Q: The target is a DUF4258 domain-containing protein from Micrococcus.

Target sequence: MRLILTKHVRDRLRERGITADEVHEVLTPHRVLQSRPGDGPGKAVYLVELPSGRRIEVVTAPPIADAPPSGRVRVVTAWVYGDTA

Starting minibinder: STPRERYLAAVDAYVETLLDALIAAMNNDDPAEVVRLLKRIMSTLKESGSKALTQYHGAFAYGMIMEDFADLLSKKDKDEITDAYQSAVRAN

A: Nothing here is measured in a lab: every structure and every outcome is a computer prediction.

Q: Evaluate the binder swap L19Y: better binder, worse binder, or equivalent?

A: A far worse binder, by prediction. L19, in the binder's helix 1, rests against target R72, and tyrosine does too, while binder F60 gains a contact with target P62. The contacts don't explain the loss, though the ring may be too bulky here. The starting design remains the template, the best design so far, on which each mutant is built.

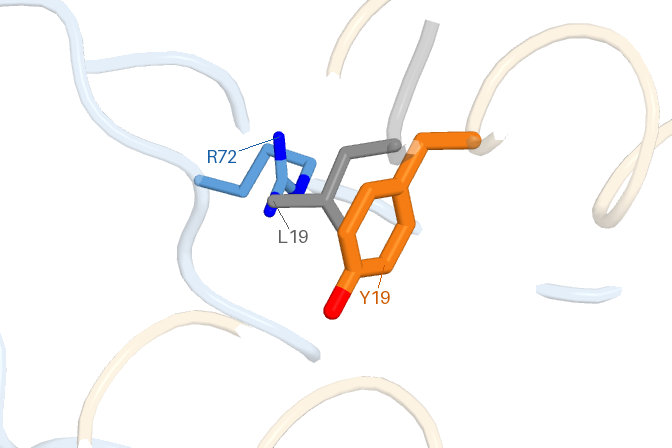
L19Y beside target R72, with the old side chain in gray, the new one in orange and the target residue in blue. Dashes in these pictures mark polar contacts in a single prediction; the text follows the consensus of the predictions, so the two can differ.

Q: For the M64H mutant, which way does binding move?

A: Steeply downward in the prediction. M64, in binder helix 3, lies against target T6 and R74. With histidine, the binder cannot be placed reliably on the target. A flexible, nonpolar chain probably fits there better than a rigid, polar ring.

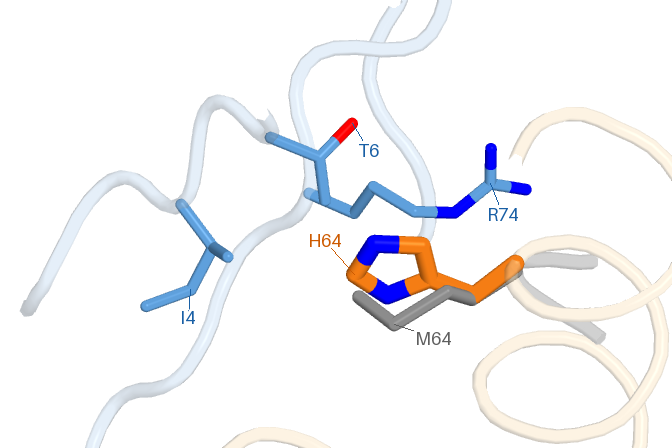
M64H with target I4, T6 and R74.

Q: If A59L and F60H were made together, would binding suffer?

A: Yes, predicted binding would suffer badly. In binder helix 3, A59 touches target G42 and P62, whereas leucine finds no lasting partner. Binder F60 sits against target I4, R72, V73 and R74, with a backbone hydrogen bond to R74; histidine loses that bond and the V73 contact. Either swap could be responsible.

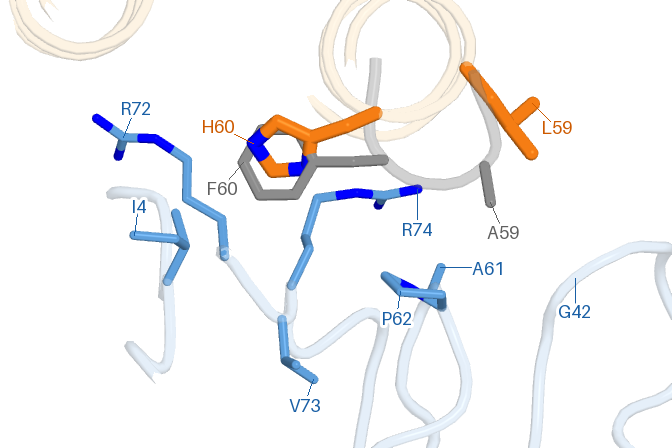
A59L and F60H with target I4, G42, P62 and R72 through R74.

Q: Is A59H with E67V better, worse, or equivalent?

A: Far worse, as modelled. Histidine gives up alanine's contacts with target G42 and P62. E67, also in binder helix 3, forms salt bridges with target K43 and R74, while valine only grazes R74. Losing those charge pairs is a plausible cost, but it can't be separated from the other swap.

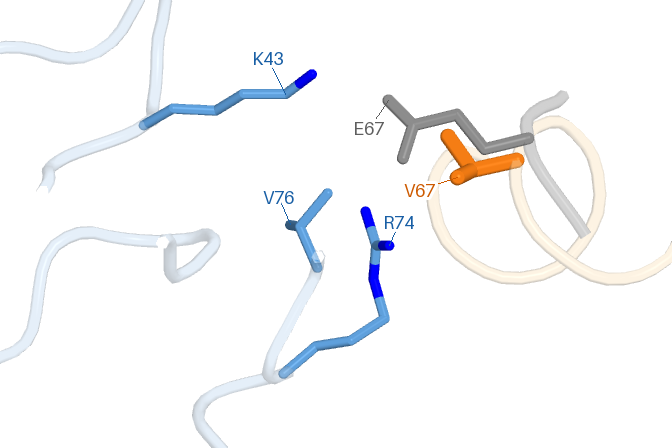
E67V with target K43, R74 and V76.

Q: In which direction does F60E take binding, if any?

A: Downward: predicted binding deteriorates. The glutamate forms a salt bridge with target R74, and binder D68 gains one too. But phenylalanine's broad contact across target I4, R72, V73 and R74 is gone, and the new charge pairs apparently don't make up for it.

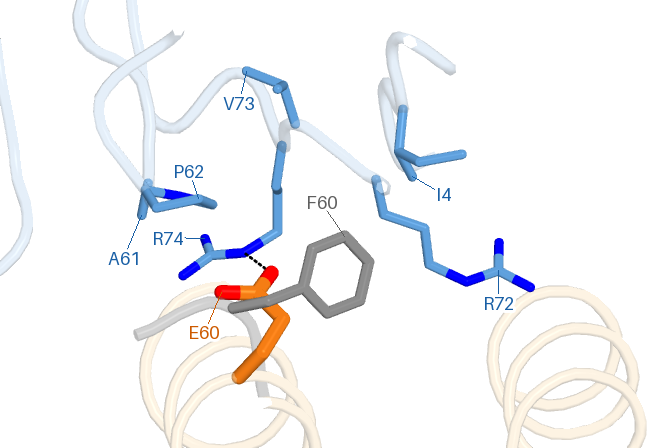
F60E with target I4, R72, V73 and R74.

Q: Would binding suffer with L19A plus F60V?

A: Yes, it is expected to suffer greatly. Alanine only brushes target R72, where leucine rests firmly. Valine trades the ring's extensive contacts for glancing ones with target I4, P62 and R74. Shrinking both side chains probably leaves the interface underfilled.

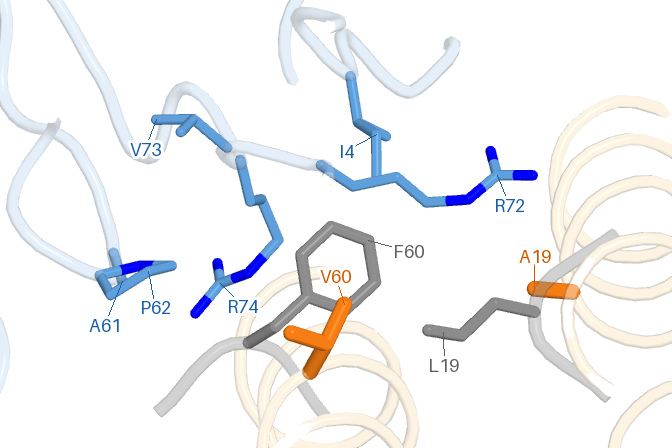
L19A and F60V with target I4, P62, R72 and R74.

Q: Evaluate A59H with D68L: better, worse, or equivalent?

A: Far worse in the prediction. In the template, binder A59 meets target G42 and P62, while D68, in binder helix 3, hydrogen-bonds to target T6 and leans on T6 and H8. The mutant has no trustworthy bound arrangement to inspect. Leucine's side chain cannot hydrogen-bond, which may contribute, but neither swap is isolated.

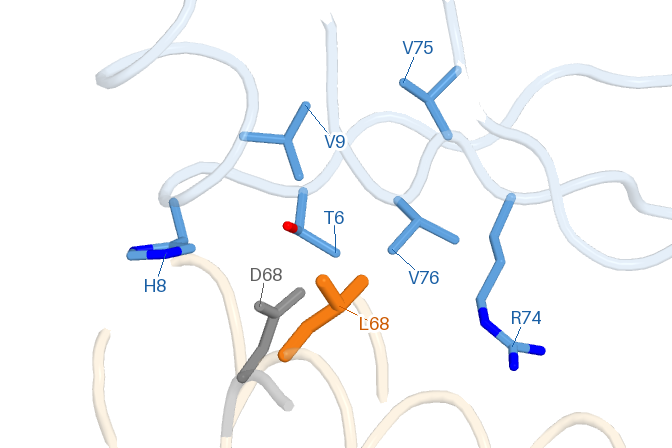
D68L with target T6, H8, V9 and R74.

Q: For G63E, what is the direction of any change?

A: Upward: predicted binding improves. G63, in binder helix 3, has no side chain and scarcely reaches target R74. Glutamate forms a salt bridge with that arginine, the likely source of the gain, and it also generally suits a helix better than glycine. Unlike F60E, this adds a charge pair without giving up a ring. The G63E mutant becomes the template.

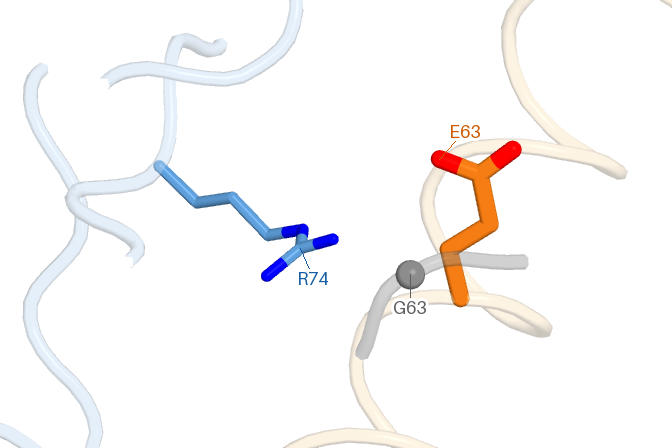
G63E with target R74.

Q: If F60H and E63R were made on that template, would binding suffer?

A: Yes, severely, according to the prediction. The template has F60 against target I4, R72, V73 and R74, and E63 paired with target R74; the mutant's placement is too uncertain to give contacts. The new arginine might repel R74, but the ring changes too, so blame can't be assigned.

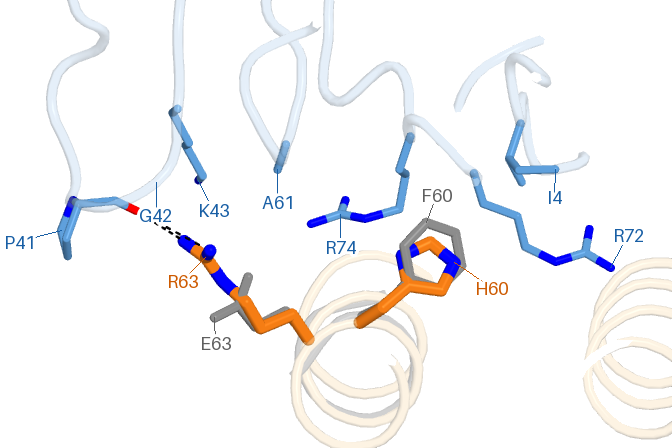
F60H and E63R with target I4, K43, R72 and R74.

Q: And F60H alone: better, worse, or equivalent?

A: A far worse binder, as computed. Of phenylalanine's partners on the target, histidine keeps only R72. This swap is enough for a large loss even with binder E63 intact, perhaps because a smaller, more polar ring covers this surface poorly.

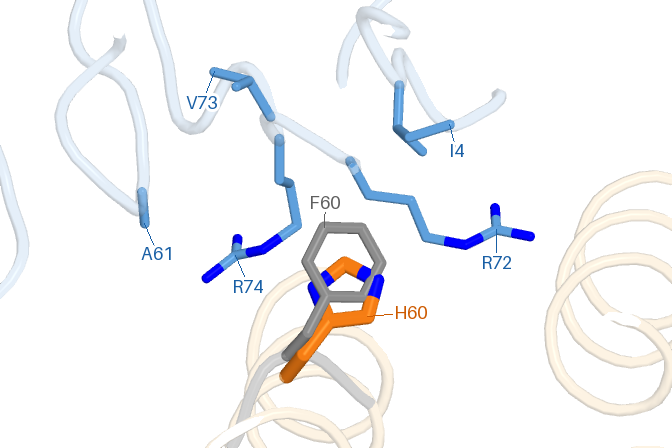
F60H with target I4, R72, V73 and R74.

Q: Which way does binding go with F60N?

A: Downward, by prediction. Asparagine only skims target A61, P62, R72 and R74, in place of phenylalanine's close fit. Arginine offers a hydrocarbon stem and a flat face as well as a charge, and an aromatic ring probably uses these better than a short amide does.

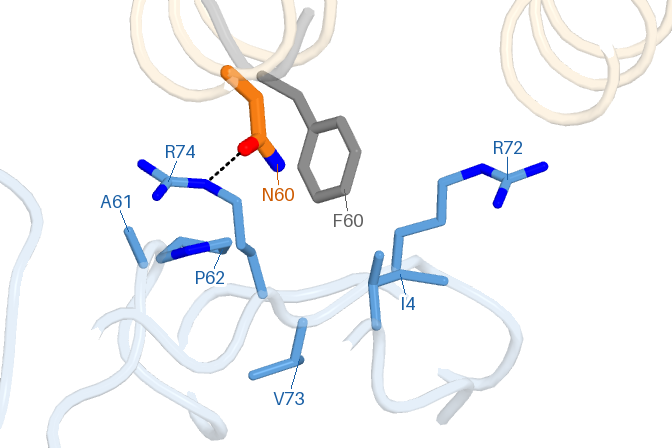
F60N with target A61, P62, R72 and R74.

Q: Would A59T together with E67D hurt binding?

A: No, predicted binding would actually improve. In this template, binder A59 has no consistent contact with the target, and neither does threonine. Binder E67 pairs with target K43 and R74, while the shorter aspartate keeps only R74. These contacts don't explain the gain, and neither swap can take the credit alone. Both join G63E in the template.

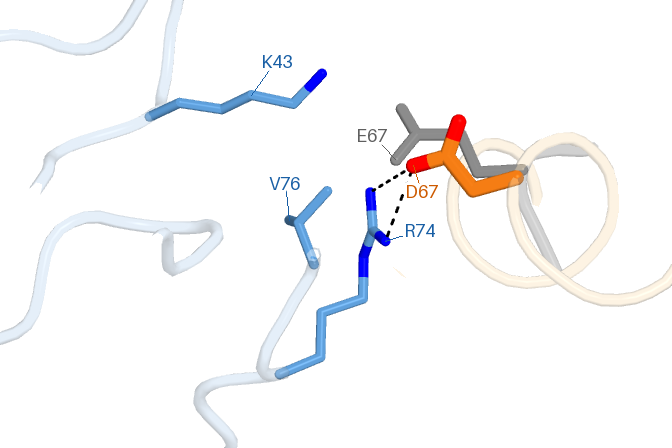
E67D with target K43, R74 and V76.

Q: Evaluate R40E with A52E: better, worse, or equivalent?

A: About equivalent, as modelled. Binder positions 40, in helix 2, and 52, in helix 3, have no lasting target contact before or after. Extra negative charge seems to bring nothing without a partner, and neither swap is kept.

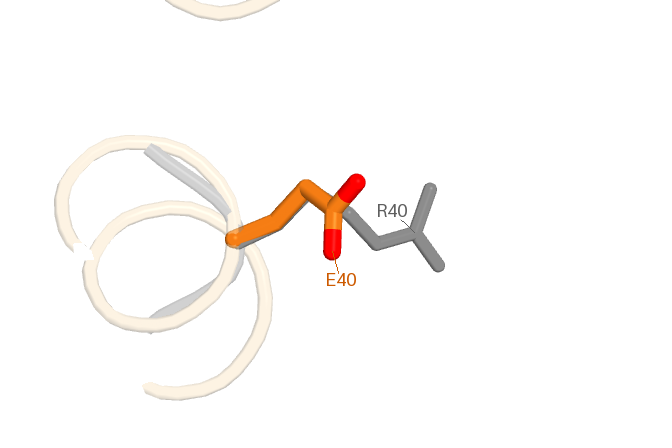
R40E, with no target residue near enough to draw.

Q: For R40E by itself, does binding move either way?

A: No real change is predicted. Neither arginine nor glutamate engages the target from here, which probably explains why reversing the charge is tolerated. The template keeps R40.

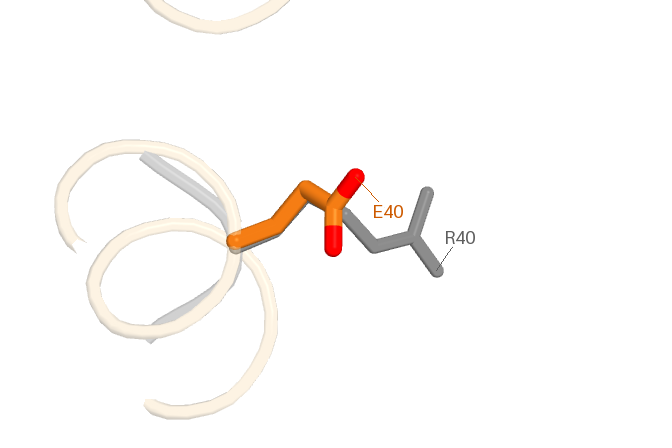
The R40E swap, with no target residue within drawing range.

Q: If S43A were made, would binding suffer?

A: No, it is expected to hold steady. S43, in binder helix 2, makes no persistent target contact, nor does alanine. The hydroxyl appears dispensable, but the swap is not carried forward.

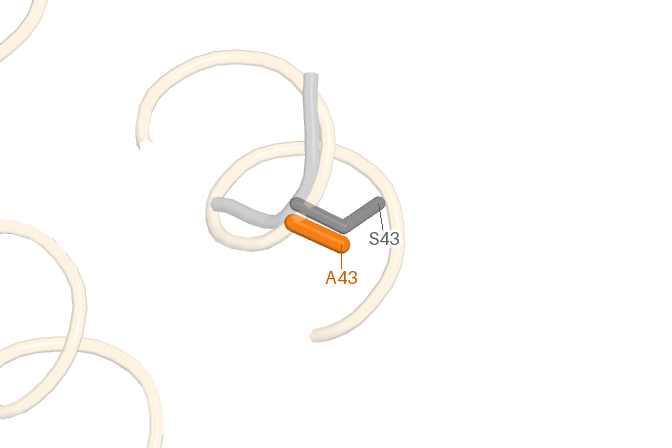
S43A, with no target residue close enough to show.

Q: Is E16V with L19V better, worse, or equivalent?

A: Roughly equivalent in the prediction. E16, in binder helix 1, forms salt bridges with target R2 and R72 and a backbone hydrogen bond to R72, which binder L19 also touches. Both valines merely graze R72, while binder Y56 gains a contact with target P62. That may compensate, or the lost contacts may be worth little, as exposed salt bridges often are. The template is unchanged.

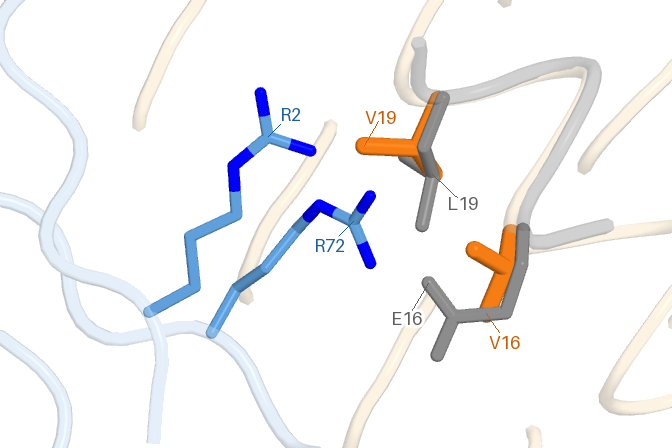
E16V and L19V with target R2 and R72.

Q: For E16A with D68E, indicate the direction of any change.

A: Downward: computed binding weakens. Alanine keeps the backbone hydrogen bond to target R72 but loses the salt bridges. Binder E68 still hydrogen-bonds to target T6, but exchanges aspartate's snug fit on T6 and H8 for contact with target V9 and a salt bridge to target R74. Binder D67 also gains a bridge to target K43 and settles against R74. Since the previous mutant tolerates losing E16, suspicion falls on D68E, though it isn't isolated.

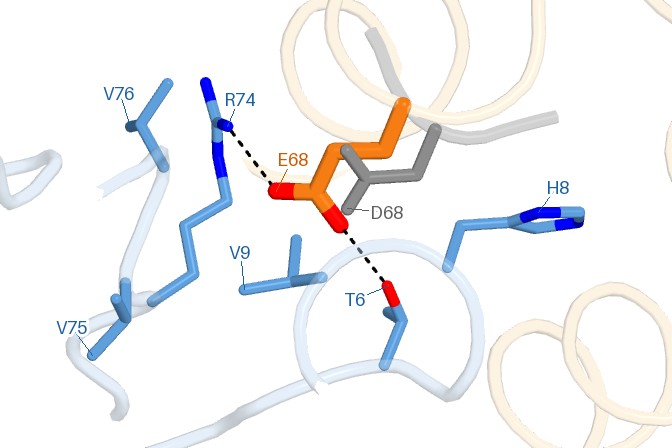
D68E with target T6, H8, V9 and R74.

Q: Would binding suffer from F60H on the current template?

A: Yes, predicted binding would suffer. Here phenylalanine lies against target R72 and R74, and so does histidine, so the contacts alone don't account for the loss. The more polar ring may simply make a poorer partner for the same residues.

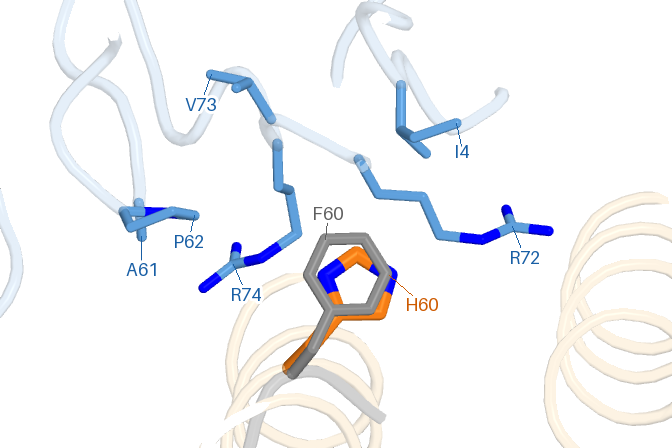
F60H with target I4, P62, R72 and R74.

Q: Evaluate M64W: better binder, worse binder, or equivalent?

A: A far worse binder, by prediction. Tryptophan retains methionine's contacts with target T6 and R74 and adds target I4. Binder F60 also reaches target P62, and binder D67 gains contacts with target K43 and R74. However, binder D68 no longer nestles against target T6 and H8. The bulky ring may dislodge it, at a cost that outweighs the additions.

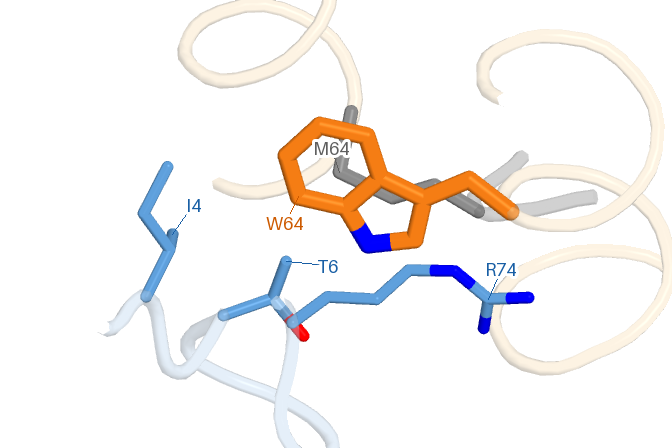
M64W with target I4, T6 and R74.

Q: Which design comes out best overall?

A: The template carrying A59T, G63E and E67D: STPRERYLAAVDAYVETLLDALIAAMNNDDPAEVVRLLKRIMSTLKESGSKALTQYHGTFAYEMIMDDFADLLSKKDKDEITDAYQSAVRAN

It is predicted to bind far better than the starting design, and its interface is modelled with confidence.

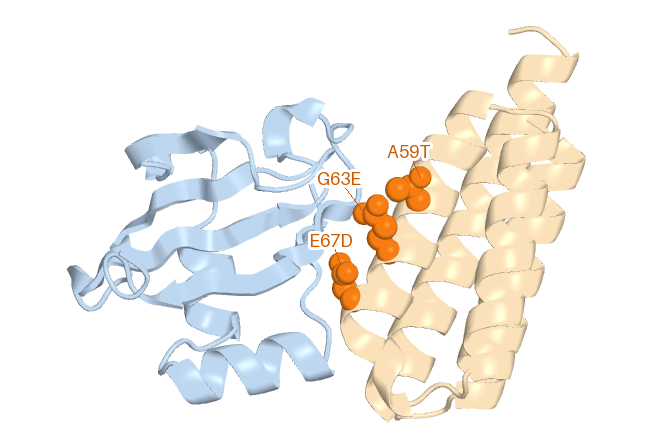
The whole final complex, with the target in pale blue, the binder in pale orange and the side chains that differ from the start as orange spheres.

Q: What does this target want from a binder?

A: The predictions favor a binder whose helix 3 surrounds target R74 with both nonpolar and acidic side chains. Phenylalanine at binder position 60, against target R72 and R74, does better than histidine, asparagine or glutamate. Methionine at 64, against target T6 and R74, does far better than histidine or tryptophan. Glutamate at 63, paired with target R74, is the one gain traceable to a single swap. Aspartate at 67 pairs with the same arginine and is favored in combination with threonine at 59. Binder D68 seems best left against target T6 and H8, though that evidence is indirect.

Elsewhere in the final model, binder E16, L19 and D20 gather at target R72, binder I23 meets target I4, and binder N27 and D29 engage target K7. Of these, only positions 16 and 19 are varied: they tolerate a pair of valines, but tyrosine at 19 is strongly disfavored.

The predictions argue against polar replacements for binder F60, oversized rings at 19 or 64, and judging a swap by how many contacts it adds. They favor added negative charge where it reaches target R74 while leaving the existing close fit intact.